Scientist: The target is the flagellar FliJ protein from Oceanobacillus, with this sequence: MAKISSLAKIRDLHDNEKQVAQRAYAESQETFEKIARELYSLLKKKEMAESTFENAIQASTSIEKIKEQSAYIEKLTNQIQTVQLLVQRARNDMNSKQTKLSEAYIEYKKYDKMIDLKKEEAKAVLKKQEAAFMDEMSMQQYLRQNQR

The starting minibinder is: MSLDEIYEHLIKLVKELAEESGNKKGARVLSKWIKKFFEELKKKPANPEKVERYFQKALKELEKFAKKGEKGDQIWAILYLARAIYLEEQEAKQ

Folding the sequences together gives this model.
């Protein structure tokens, strides 16, 4: 029968793996958030540039300015495509780290549950032993009272 | 960067994705969780458990609604940005 101390060592190993996985997941989230901020900034810049382009066409602005604005929009589009590849990579990394964290947490809980069950078994045995001792004491007290 | 501007941008992206995919039901469910998420973010104080729950619900519906794709990636990233802004505000109040 596995001893509680042996199960606790295994549980603590998995707790350590859980803590490492938690840090890795947190770091991956921070990386993703930085990339997300850059993506949003570029999306806003492109939206503004497209609005400026529409206004320039309606105002019959010179062909040179229209060409400059079109080139700027194309530059932003290329930057957005590049950052979106980084978003995809960071999203996959974050999901991988979350999976590892979930796996470590499950192992930790499994051994923690086994320890709880072993403790309840030991508690039940002790309670049964106490009841038997109290019955013995009650019987001996009864026998003394009836000896004259 | 205001949460109202971010919300409006997200809803626009969800509508565009719905038009591209034809999945109006997915867009409605996703928009519901995004709305609940942003309504909670704006409360003073926001309930941290509700913030995380609504965030995770929105992410889960996005996964069902949009697999890999440009609009889906953008929505995903901007949802994390909104959460990051909220967390930074809570940390600053320490």
């Amino acid at each position: 029968m596995a001893k509680i101390s042996s199960l606790a060592k295994i549980r603590d190993l998995h707790d350590n793996e859980k803590q490492v996985a938690q840090r890795a997941y947190a770091e991956s989230q921070e990386t993703f958030e930085k990339i997300a901020r850059e993506l949003y900034s570029l999306l806003k810049k492109k939206e503004m540039a497209e609005s400026t382009f529409e206004n320039a066409i309606q105002a019959s602005t010179s062909i040179e300015k229209i060409k400059e604005q079109s080139a700027y929009i194309e530059k932003l589009t290329n930057q957005i495509q590049t950052v979106q590849l980084l978003v995809q990579r960071a999203r996959n990394d974050m999901n991988s780290k979350q999976t590892k964290l979930s796996e470590a947490y499950i192992e930790y809980k499994k051994y923690d549950k086994m320890i709880d069950l072993k403790k309840e078994e030991a508690k039940a045995v002790l309670k049964k032993q106490e009841a038997a001792f109290m019955d013995e004491m009650s019987m001996q007290q009864y026998l003394r009272q009836n000896q004259r | 960067m205001s949460l109202d501007e971010i919300y409006e941008h997200l809803i626009k992206l969800v509508k565009e994705l719905a038009e591209e995919s034809g999945n109006k039901k997915g867009a409605r469910v996703l928009s519901k969780w995004i709305k609940k998420f942003f309504e909670e973010l704006k409360k003073k104080p926001a309930n941290p458990e509700k913030v995380e729950r609504y965030f995770q619900k929105a992410l889960k519906e996005l996964e069902k609604f949009a697999k890999k794709g440009e609009k889906g990636d953008q929505i995903w990233a901007i949802l994390y940005l909104a959460r990051a802004i909220y967390l930074e505000e809570q940390e600053a109040k320490q």

All the structures and effects here are computational predictions, judged at the binding interface rather than measured.

Does the K12L mutant hold on to the target more tightly?

Colleague: Seemingly not; its predicted grip loosens. Lys12, on the binder's first helix, forms a salt bridge with the target's Glu47. Leucine is shorter and uncharged and only grazes that glutamate, so the lost charge pairing probably explains the decline. Lysine stays.

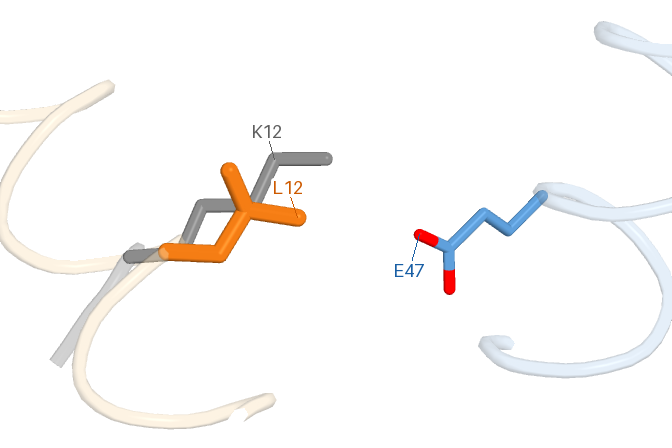
K12L is shown beside the target's Glu47, with the old side chain in gray, the new one in orange and the target in blue. Throughout, dashed lines are the polar contacts of just the one model drawn; the text counts only contacts that most of the models share.

Scientist: With I85F, would you expect a stronger or weaker binder?

Colleague: Weaker. Ile85, on the binder's fourth helix, just brushes the target's Arg37, whereas phenylalanine rests against it, and the binder's Leu81 gains contact with the target's Ala36. But the binder's Lys68 also ends up near the target's Arg91. Repulsion between those positive charges may outweigh the added packing. We keep isoleucine.

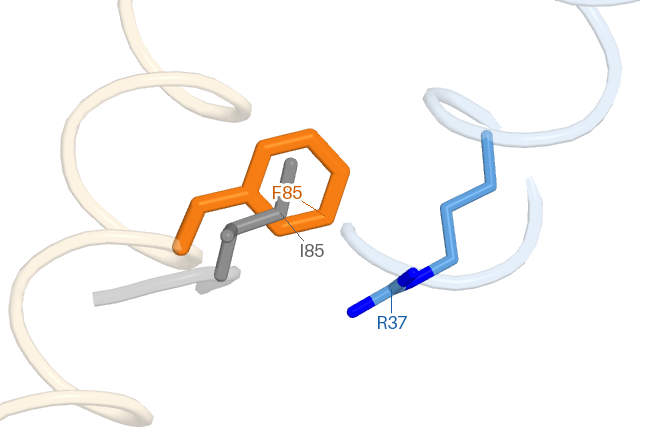
I85F is shown with the target's Arg37.

Scientist: Is L81F tolerated without loss of predicted affinity?

Colleague: No, computed affinity drops, so leucine remains. Leu81, on the fourth helix, lies against the target's Arg37 and Tyr40, and phenylalanine touches the same residues. The contacts don't explain the loss, though a broad, rigid ring may fit less comfortably there.

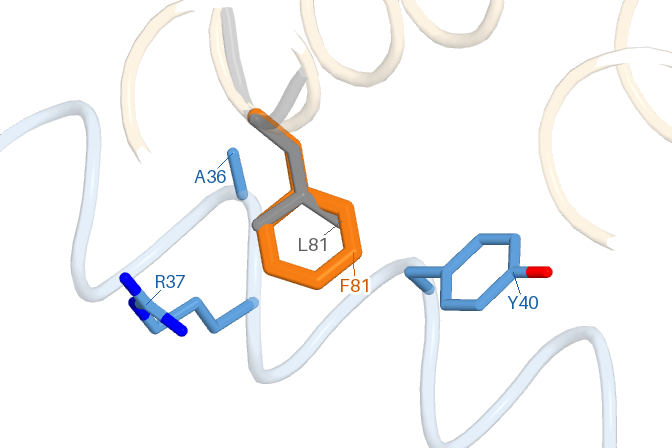
L81F is shown with the target's Ala36, Arg37 and Tyr40.

Scientist: Tell me whether R83K leaves the design binding better or worse than the parent.

Colleague: Neither; predicted binding looks about equal. Arg83, also on the fourth helix, only skims the target's Gln29 and Glu33. Lysine keeps the charge but has no lasting contact, while the binder's Leu81 picks up the target's Ala36. Little seems to be at stake in this parent, and arginine is retained.

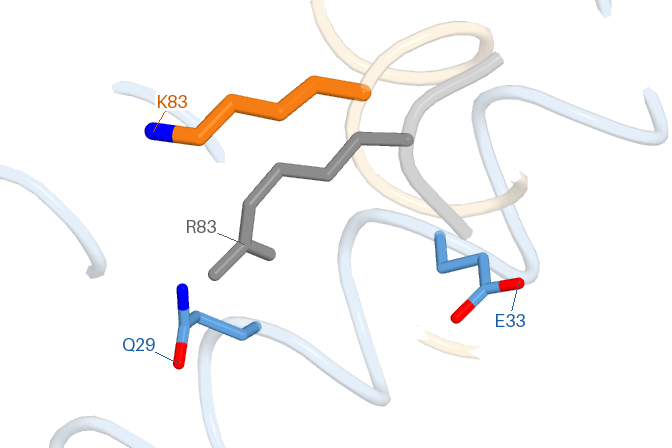
R83K is shown with the target's Gln29 and Glu33.

Scientist: Tell me if I6Y compromises binding.

Colleague: Yes, modelled binding suffers. Ile6, on the binder's first helix, sits against the target's Tyr40, and so does the new tyrosine, so the contacts alone give no reason. The binder's Met1, His9, Ile78 and Leu81 also surround that target ring, perhaps leaving too little room for a larger side chain. Isoleucine stays.

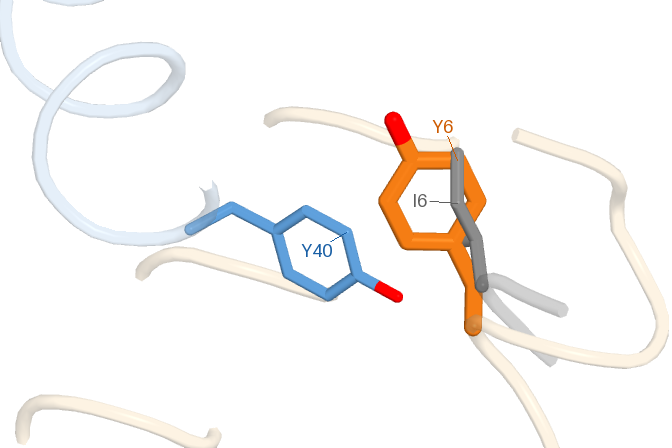
I6Y is shown with the target's Tyr40.

Scientist: Does the E39D mutant grip the target more tightly?

Colleague: Seemingly not; the predicted grip stays similar. Position 39 is on the binder's second helix, and neither acid makes a sustained contact with the target. Shortening it presumably goes unnoticed at the interface, and the parent is unchanged.

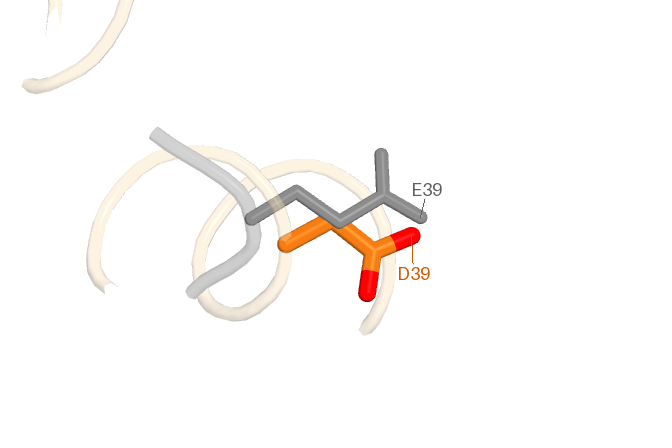
E39D is shown with no target residue near enough to draw.

Scientist: If W76A were made, would you predict a stronger or weaker binder?

Colleague: Stronger. Trp76, on the fourth helix, leans on the target's Phe32 and Arg91. Alanine gives up Phe32 but still touches Arg91, and the binder's Asp73 now meets the target's Gln88. A large ring can make contacts and still be in the way; removing it may let the helix settle better. This mutant becomes the parent.

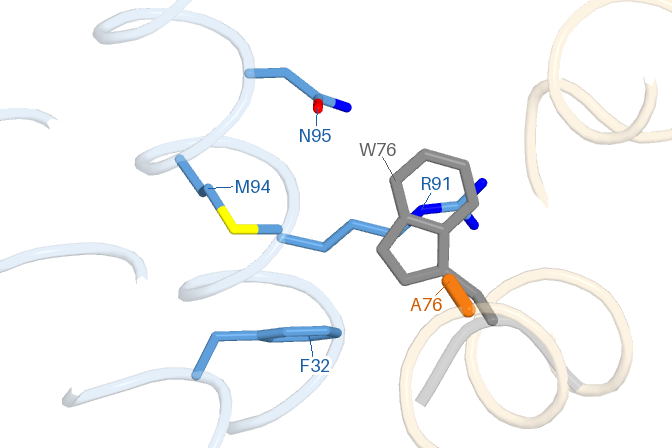
W76A is shown with the target's Phe32, Arg91, Met94 and Asn95.

Scientist: Is E70V tolerated without loss of affinity?

Colleague: Yes, and predicted affinity even improves. Glu70, on the binder's fourth helix, rests against the target's Gln84, as does valine. Elsewhere, the salt bridge between the binder's Glu5 and the target's Lys44 disappears, so the contacts don't account for the gain. Possibly a neutral side chain is easier to shield from water here than an acid. Val70 joins Ala76 in the parent.

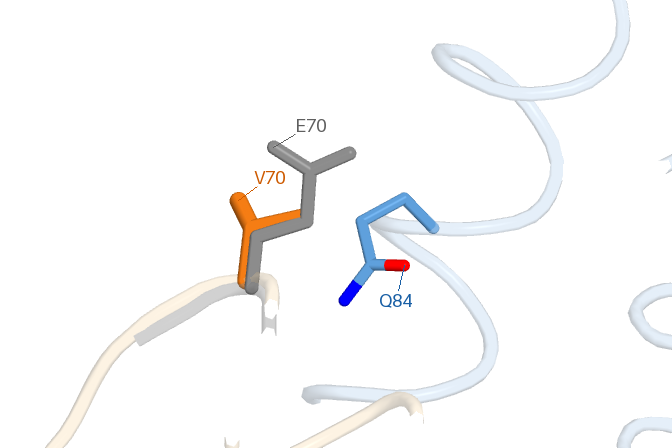
E70V is shown with the target's Gln84.

Scientist: Does Q74I leave it binding better or worse than that parent?

Colleague: Much worse, in the prediction. Gln74, on the fourth helix, reaches the target's Leu39 and Leu43. Isoleucine keeps Leu39 but trades Leu43 for the target's Gln84. Although those leucines might seem to invite a hydrophobic partner, a side chain that branches near the backbone may lack glutamine's reach and flexibility. We keep glutamine.

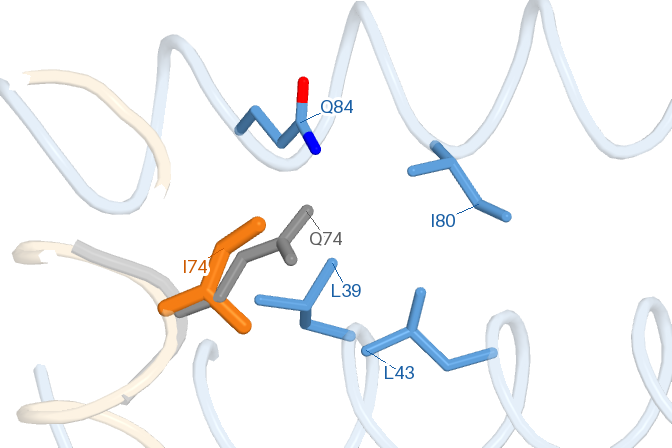
Q74I is shown with the target's Leu39, Leu43, Ile80 and Gln84.

Scientist: Tell me if M1E compromises binding.

Colleague: No, predicted binding is intact, at about the same level. Met1, in the binder's opening loop, lies against the target's Tyr40, while glutamate only brushes Tyr40 and Lys44. The binder's His9 gains a hydrogen bond to the target's Glu47, which may offset the lost packing. With no clear gain, methionine stays.

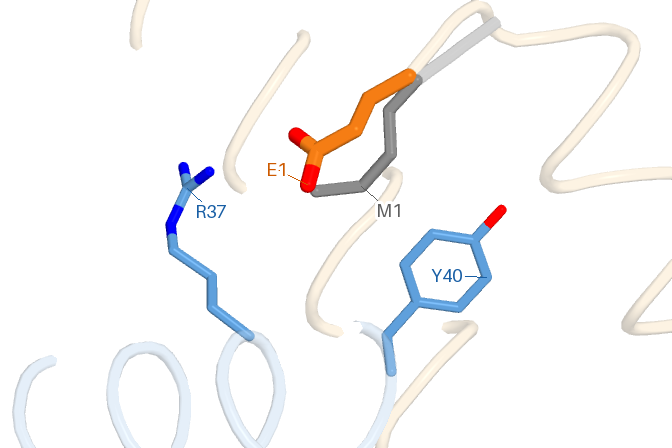
M1E is shown with the target's Arg37 and Tyr40.

Scientist: Does the S2I mutant hold the target more tightly?

Colleague: Seemingly not; its modelled grip is similar. Neither serine nor isoleucine at this loop position engages the target consistently. The binder's Met1 loses its contact with the target's Tyr40, again suggesting that this contact is dispensable. The substitution isn't carried forward.

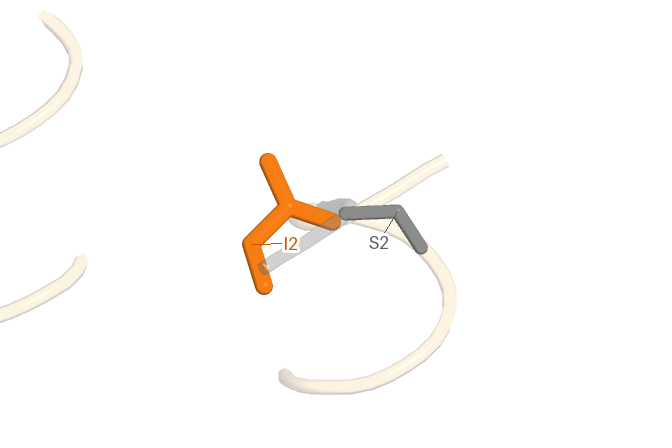
S2I is shown with no target residue within drawing range.

Scientist: With G72K and L81N together, would you expect a stronger or weaker binder?

Colleague: Far weaker, and the prediction no longer places the binder reliably. Both positions are on the fourth helix. In the parent, Gly72 grazes the target's Arg91, and Leu81 lies against the target's Arg37 and Tyr40. Lysine could bring a repelling charge near Arg91, and asparagine could spoil the hydrophobic packing. Either or both may be responsible, and neither is kept.

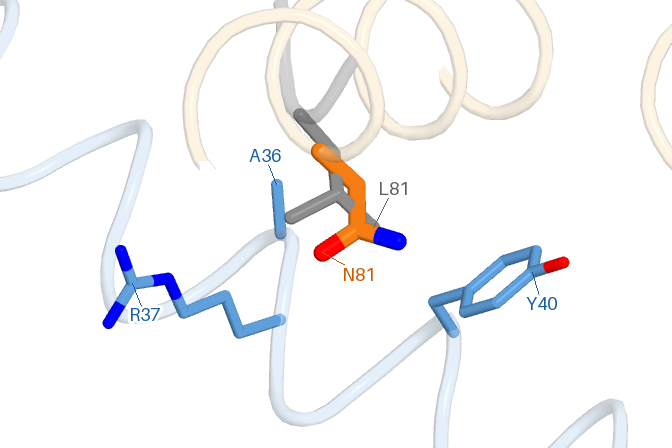
The L81N substitution is shown with the target's Ala36, Arg37 and Tyr40.

Scientist: Is D73Y tolerated without loss of affinity?

Colleague: No, predicted affinity falls sharply, and the binder's placement becomes uncertain. In the parent, Asp73 on the fourth helix hydrogen-bonds to the target's Gln84, touches its Gln88 and forms a salt bridge with its Arg91. Tyrosine removes the charge and adds a large ring, which may not fit among these residues. The parent stands.

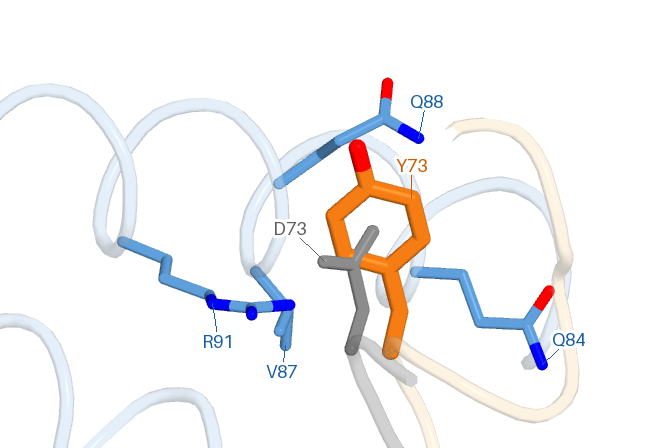
D73Y is shown with the target's Gln84, Val87, Gln88 and Arg91.

Scientist: Tell me whether L41A binds better or worse than the parent.

Colleague: Neither; computed binding is about level. Position 41, on the binder's second helix, has no persistent target contact as leucine or alanine. The binder's Tyr80 gains a contact with the target's Gln29, without evident benefit. Leucine remains.

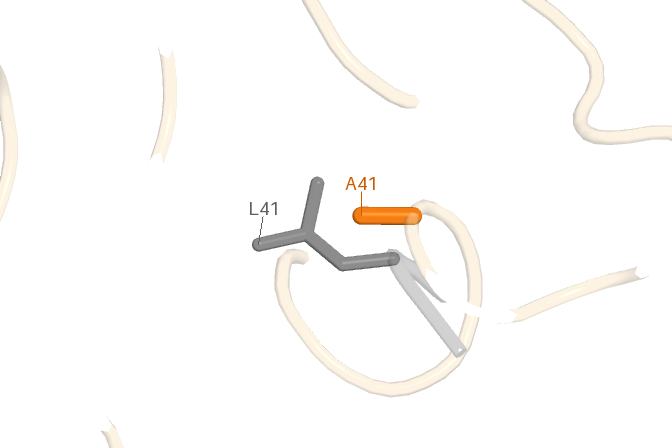
L41A is shown with no target residue close enough to include.

Scientist: Do D73T and A76D together compromise binding?

Colleague: They don't; they are predicted to strengthen it, and both are kept. Thr73 gives up aspartate's bonds to the target's Gln84 and Arg91, instead nestling against Val87 and hydrogen-bonding to Gln88. One helical turn along, Asp76 forms a salt bridge with Arg91, which alanine merely touched.

The binder's Tyr80 now also rests against Arg91 and hydrogen-bonds to it, and its Arg83 hydrogen-bonds to the target's Gln29. Meanwhile, the binder's Val70 loses the target's Gln84, and its Gln74 loses the target's Leu39. The acid seems to work well from its new position, but neither substitution can be credited alone.

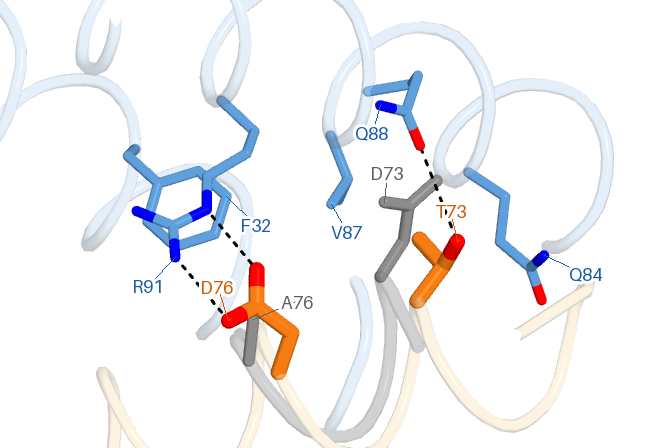
D73T and A76D are shown with the target's Phe32, Gln84, Val87, Gln88 and Arg91.

Scientist: Which design comes out best overall?

Colleague: That mutant, which carries E70V, D73T and W76D relative to the start. It is predicted to bind far better than the starting design, with a confidently modelled interface. Its sequence is: MSLDEIYEHLIKLVKELAEESGNKKGARVLSKWIKKFFEELKKKPANPEKVERYFQKALKELEKFAKKGVKGTQIDAILYLARAIYLEEQEAKQ

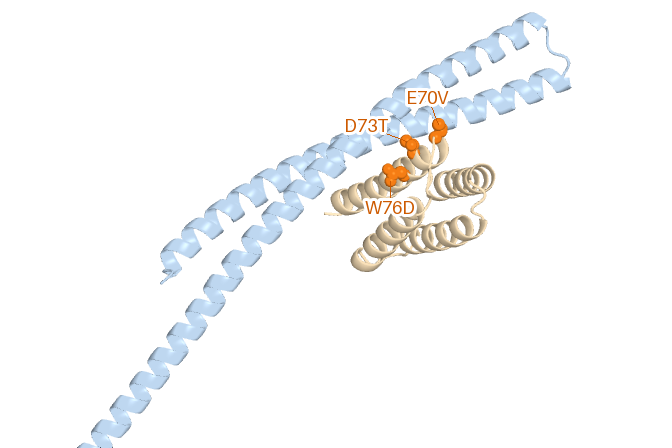
The final complex is shown with the target in pale blue, the binder in pale orange and the side chains that differ from the start as orange spheres.

Scientist: What does this target want from a binder?

Colleague: The predictions favor an interface carried by the binder's first and fourth helices. Around the target's Tyr40, they favor the aliphatic Ile6 and Leu81 over aromatic replacements, alongside His9 and Ile78. Gln74 suits the spot by the target's Leu43 far better than isoleucine, and Tyr80 covers the target's Phe32 and Met94.

The best model also pairs charges: the binder's Lys12, Glu5, Glu88 and Asp76 meet the target's Glu47, Lys44, Arg37 and Arg91, respectively. Near Arg91, the predictions favor compact side chains, with threonine at binder position 73 alongside aspartate at 76. Valine is preferred to glutamate at 70, for unclear reasons, while the substitutions at 1, 2, 39 and 41 matter little.

They argue against losing the charge at binder position 12, branching near the backbone at 74, putting bulky rings at 6, 73, 76, 81 or 85 and, more tentatively, bringing positive charge close to the target's Arg91.